Mutating a minibinder against a tail assembly chaperone

The target is a tail assembly chaperone, or possibly one domain of it: MTTKTNIVYIGSKPFKKDTVCGTRLVFKQLEPVPVDNDLLQRFLSYPKVWVLESELKDVIERLEAEQEAEQQKRLAAEEAKQKAIKDADLTVEISGETIDLGKYSSSQLDTFVVAHDLVIEGAKKPLPAYKLRVRDAVRALTATENGGE

The starting binder is: SEEDLESAERAVYIALLKLIYAARILIASGGGSEKARKAYEEARRKFVNALMKYEKKRDELEKEKKKKKKNQ

All structures and binding outcomes described here are computed predictions, not measurements.

1. Variant Y21E is predicted to bind far more loosely than the starting design. In the binder's first helix, Y21 rests against target L56, K57 and I60. The variant cannot be placed reliably on the target, so its contacts are unknown. A charged glutamate is probably a poor substitute for a broad ring on this largely nonpolar patch.

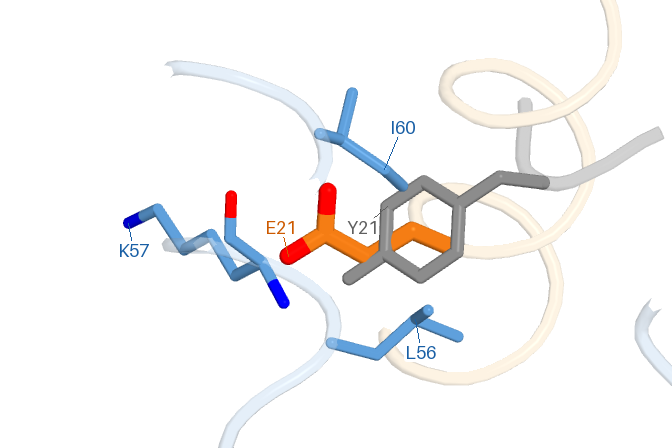
Y21E is shown near target L56, K57 and I60, with the old side chain gray, the new one orange and the target's residues blue. The close-ups each come from a single predicted structure, whose polar contacts are dashed; the discussion ignores those that don't recur across predictions.

2. The A11V/Y13F/K18I variant is modelled as binding less strongly than the starting design. Originally, binder A11 touches target Q67, binder Y13 hydrogen-bonds to the backbone of target I10, and binder K18 forms a salt bridge with target E64. The variant's placement is uncertain. Losing the tyrosine hydroxyl or the lysine charge could hurt, as could the bulkier valine.

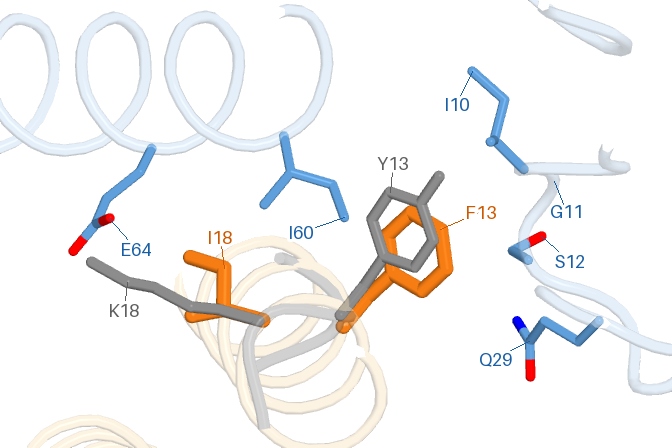
Y13F and K18I are shown with target I10, G11, S12, I60 and E64.

3. Compared with the starting design, R10Y/R24L/K46R has much worse predicted binding. Binder R10 only grazes the target, while binder K46, in the second helix, pairs with target E64 and E68. Binder R24 hydrogen-bonds to the backbone of target L30, lies against target P32 and forms a salt bridge with target E53. Leucine cannot make those polar interactions, a plausible cost, though the variant yields no dependable structure.

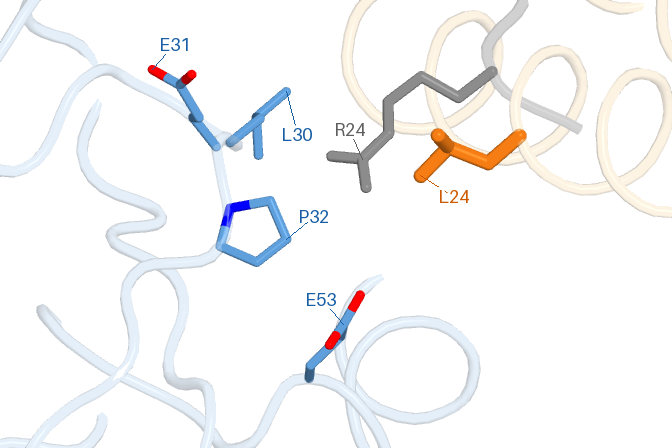
R24L is shown with target L30, E31, P32 and E53.

4. For S7F, we'd expect stronger binding than the starting design's. In the first helix, serine hydrogen-bonds to target Q67 and touches target R74. Phenylalanine gives up the side-chain hydrogen bond but keeps the backbone one, and spreads across target Q67, E70, Q71 and R74. These polar residues have hydrocarbon stems, which seem to offer a shelf for the ring. S7F is carried forward.

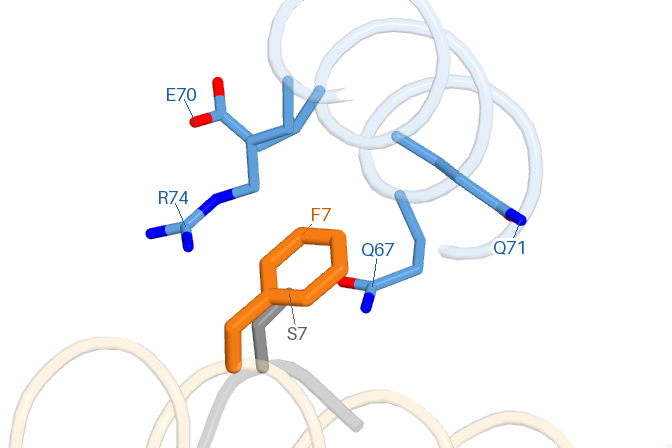
S7F is shown with target Q67, E70, Q71 and R74.

5. Variant F7Y/A11V/L17M is predicted to be a looser binder than the best design so far. Tyrosine hydrogen-bonds to target Q67 but loses phenylalanine's contact with target Q71. Valine touches target Q67 as alanine does, and methionine extends leucine's contact with target L30 to target I10, L63 and I60. That wider reach does not rescue the combination, and no mutation can be blamed individually.

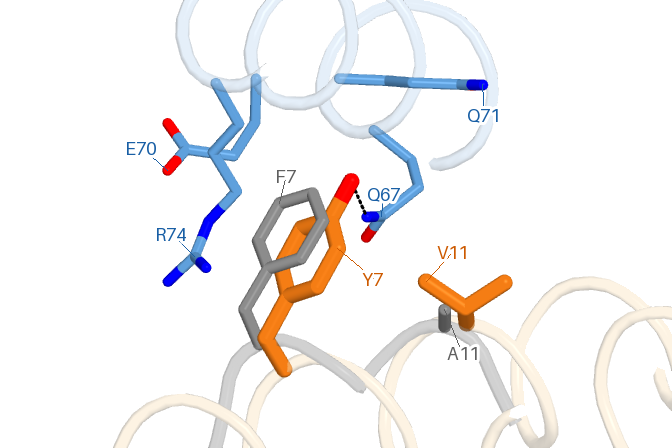
F7Y and A11V are shown with target Q67, E70, Q71 and R74.

6. The F7W variant is computed to bind less strongly than the best design so far. Tryptophan still lies against target Q67, E70 and R74, but loses the contact with target Q71 and the backbone hydrogen bond to target Q67. Elsewhere, binder L17 picks up target Q29. The larger ring probably fits this stretch of target helix less neatly than phenylalanine.

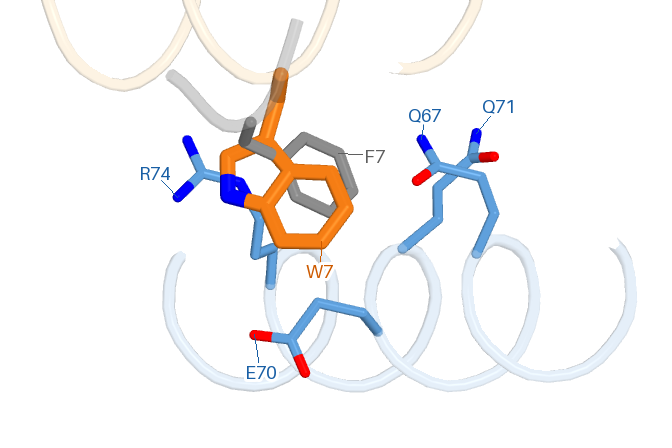
F7W is shown with target Q67, E70, Q71 and R74.

7. Set against the best design so far, F7N/R24T/E41M has far worse predicted binding. No trustworthy bound arrangement emerges. Asparagine removes the ring covering target Q67 through R74, and threonine is probably too short to replace binder R24's hydrogen bond to the backbone of target L30. Binder E41, in the second helix, has no lasting target contact, making it a less likely cause.

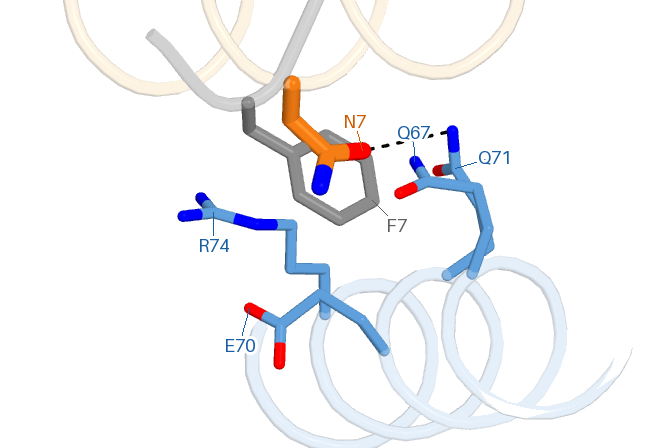
F7N is shown with target Q67, E70, Q71 and R74.

8. For A11G/K18R/D59I, we'd expect binding stronger than that of the best design so far. In that design, binder K18 contacts only target E64; arginine keeps the salt bridge and also leans on target I60. Glycine lightens the contact with target Q67, while binder position 59 stays off the interface. Arginine may suit a spot with neighboring acidic and nonpolar residues, but its effect is not isolated. All three mutations are carried forward.

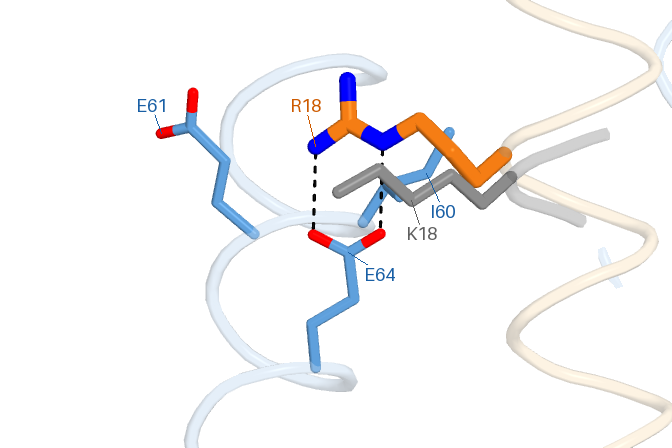
K18R is shown with target I60, E61 and E64.

9. Variant F7W/R18D/Y21F is predicted to bind much more loosely than the best design so far. Its position on the target is unresolved. Aspartate replaces binder R18's salt bridge to target E64 with a like charge that may repel, and phenylalanine strips the hydroxyl from the ring lying on target L56, K57 and I60. F7W is already unfavorable alone, and the other mutations may deepen the loss.

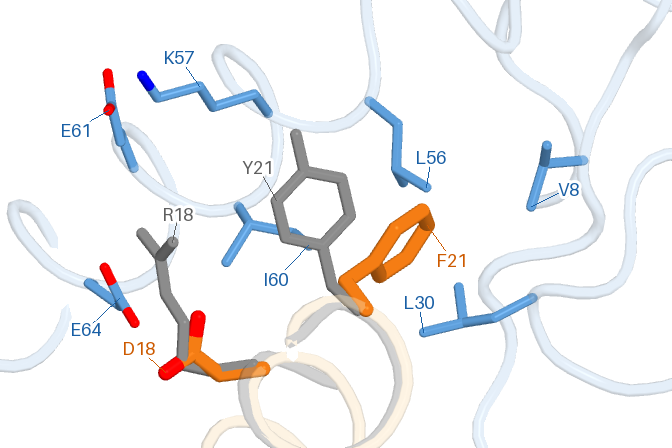
Y21F and R18D, laid onto the earlier design's pose, are shown with target L56, K57, I60 and E64.

10. The E6A variant is modelled as binding about as strongly as the best design so far. Although this position lies in the first helix beside binder F7, neither glutamate nor alanine makes a persistent target contact, which probably explains the indifference. The mutation is not kept.

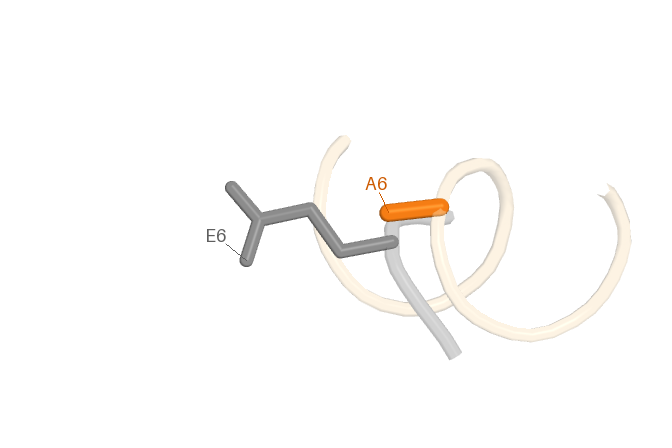
E6A is shown, with no target residue near enough to draw.

11. Measured in prediction against the best design so far, E3L/R10I/R24T binds far worse. Binder positions 3 and 10 only brush the target before and after. The clearest change is at binder R24, which touches target P32 and pairs with target E53, whereas threonine holds no stable contact. Losing arginine's reach and charge is a likely cause, despite a new hydrogen bond from binder Y13 to the backbone of target G11.

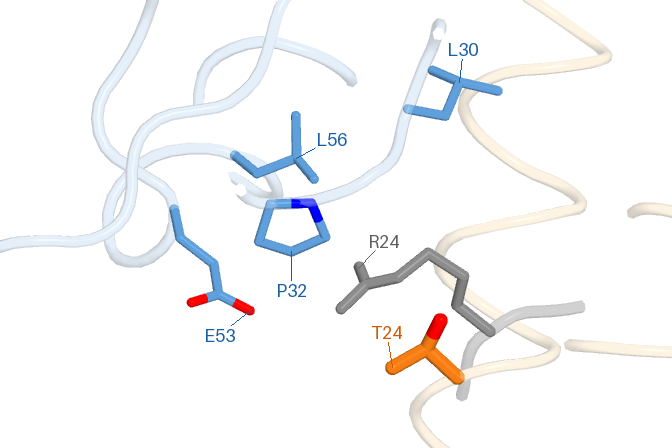
R24T is shown with target L30, P32, E53 and L56.

12. For I14L/L17I/I20L, we'd expect weaker binding than that of the best design so far. Binder position 14 keeps target L63 and Q67 but loses target E64. Binder positions 17 and 20 both stay on target L30, and 17 gains target I60 as binder R18 loses it. These swaps change only side-chain branching, which suggests that shape matters in the middle of the first helix.

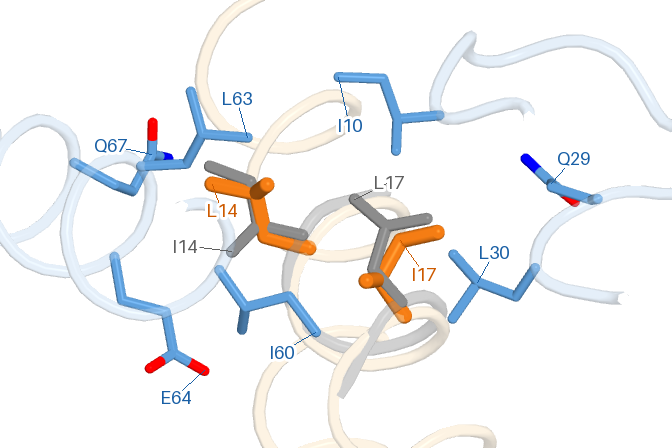
L17I and I14L are shown with target L30, I60, L63, E64 and Q67.

13. Variant G11L/I14N/L16Y comes out as a far looser predicted binder than the best design so far. Asparagine trades isoleucine's packing against target L63, E64 and Q67 for a hydrogen bond to the last of these. Leucine now presses on target Q67, tyrosine on target Q29, and binder R10 gains a salt bridge with target E70. The lost nonpolar packing may outweigh these additions, though bulk at binder position 11 or 16 could also hurt.

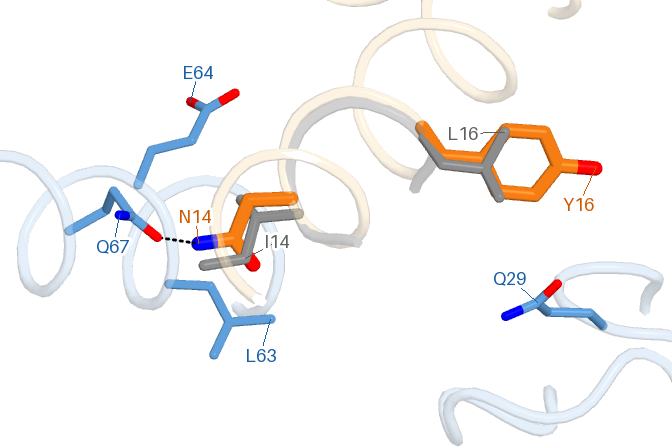
I14N and L16Y are shown with target Q29, L63, E64 and Q67.

14. The L17F variant is computed to bind less strongly than the best design so far. Leucine rests on target L30, while phenylalanine also reaches target I10, Q29, I60 and L63, and binder R10 gains a hydrogen bond to target Q67. The contacts do not explain the decline. Crowding is possible, and touching more of the target need not mean fitting it better.

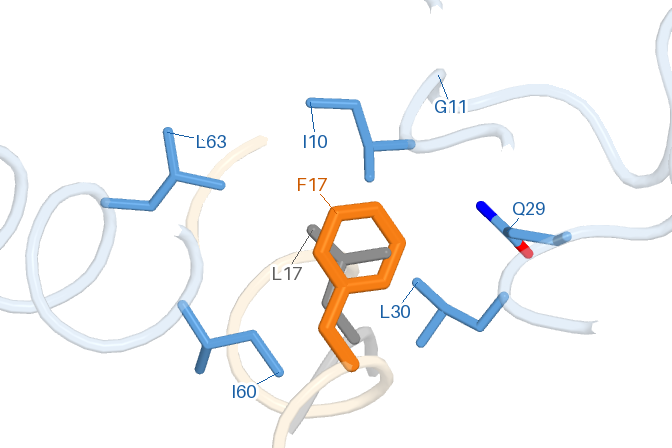
L17F is shown with target I10, Q29, L30, I60 and L63.

15. Compared with the best design so far, E3S/L16Q/K57E has better predicted binding. Near the start of the first helix, serine hydrogen-bonds to target R74, which glutamate only skims. Glutamine lightly touches target S12 and Q29, much as leucine does the latter, and binder position 57 remains outside the interface. The new hydrogen bond may help, but cannot take the credit alone. All three mutations are carried forward.

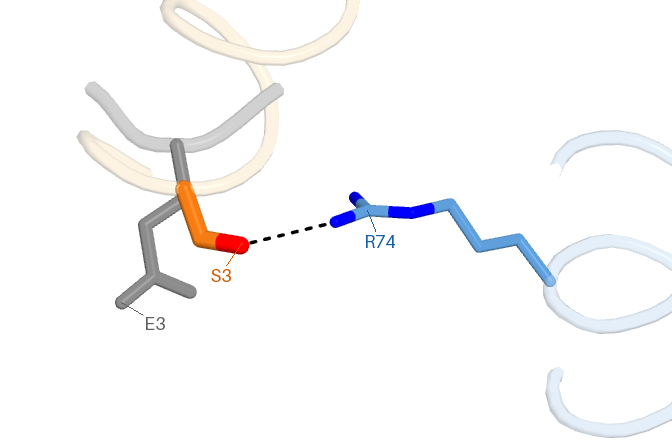
E3S is shown with target R74.

16. For R10L/R18Q/Y21W, we'd expect much weaker binding than that of the best design so far. The modelled complex is too uncertain to read. Binder R10 makes only glancing contacts beforehand, so suspicion falls more on the other mutations: neutral glutamine cannot keep the salt bridge to target E64, and tryptophan may fit poorly where tyrosine meets target L56, K57 and I60.

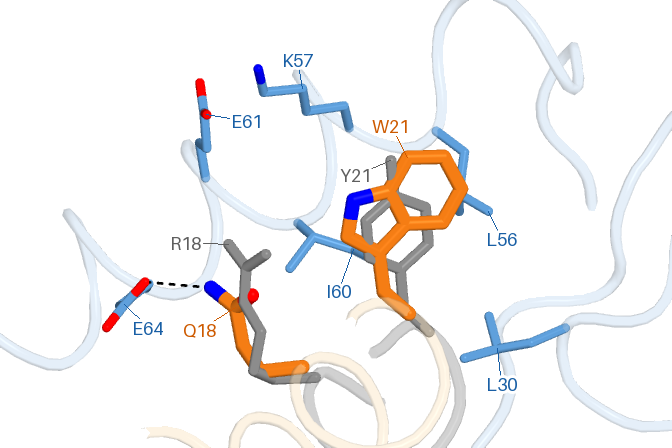
Y21W and R18Q are shown with target L56, K57, I60 and E64.

17. Variant R10G/R18E/I20S is predicted to bind far more loosely than the best design so far. With no reliable placement, the reasons are tentative. Glutamate reverses the charge facing target E64, serine removes the nonpolar side chain lying against target Q29 and L30, and glycine may destabilize the binder's first helix.

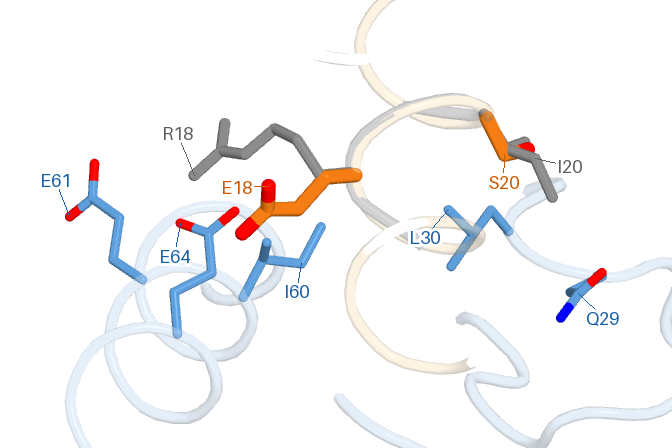
R18E and I20S, laid onto the earlier design's pose, are shown with target Q29, L30, I60 and E64.

18. The D4S/R18L/Y21W variant is modelled as binding much less strongly than the best design so far. Serine loses binder D4's salt bridge to target R74. Leucine touches target I60 and E64 without arginine's charge pairing, and tryptophan keeps target L56 and I60 but loses target K57. Binder K46 now pairs with target E64 and binder R10 hydrogen-bonds to target Q67, apparently without making up the difference.

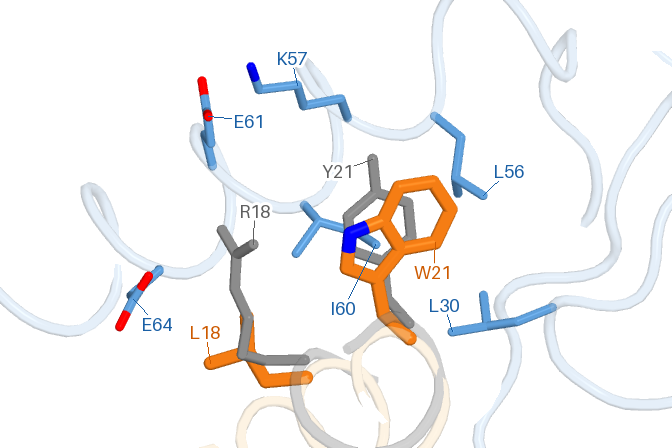
Y21W and R18L are shown with target L56, K57, I60 and E64.

The best design overall comes from variant 15 and carries E3S/S7F/A11G/L16Q/K18R/K57E/D59I. It is predicted to bind far better than the starting design, and its interface is modelled with confidence.

Its sequence is: SESDLEFAERGVYIAQLRLIYAARILIASGGGSEKARKAYEEARRKFVNALMKYEKERIELEKEKKKKKKNQ

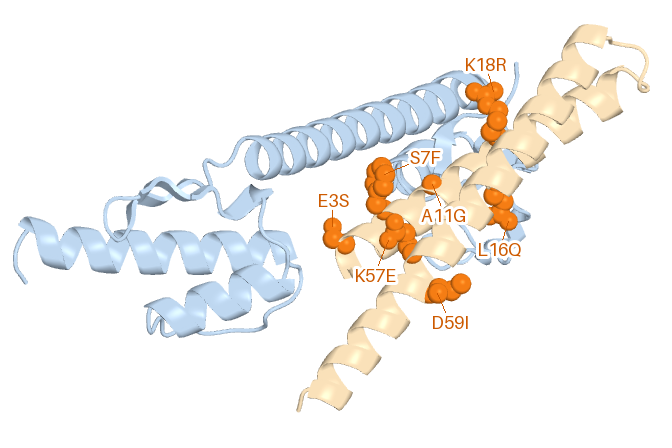
The final complex is shown with the target pale blue, the binder pale orange and the side chains that differ from the start as orange spheres.

For this target, the predictions favor a binder helix that runs along the target's helical surface from L56 to R74 while touching its loops around I10 and L30. The clearest preference is for phenylalanine at binder position 7, against target Q67, E70, Q71 and R74, where it outperforms both serine and tryptophan. Binder position 21 strongly favors tyrosine over glutamate against target L56, K57 and I60; other rings there appear only in unfavorable combinations. Binder position 17 favors leucine over phenylalanine beside target L30.

The remaining preferences rest on modelled contacts and combined mutations, so they are less certain. They point to isoleucine at binder positions 14 and 20, a positive side chain at 18 to meet target E64, and arginine at 24 to reach the target's L30 loop. Binder Y13 supplies a hydrogen bond to the backbone of target I10, binder S3 and D4 offer polar partners to target R74, and binder position 11 seems best kept small.

The predictions argue against an acidic residue at binder position 18 or 21, removing the charge at 18, shortening 24, making 14 or 20 polar, and enlarging the phenylalanine at 7 or the leucine at 17.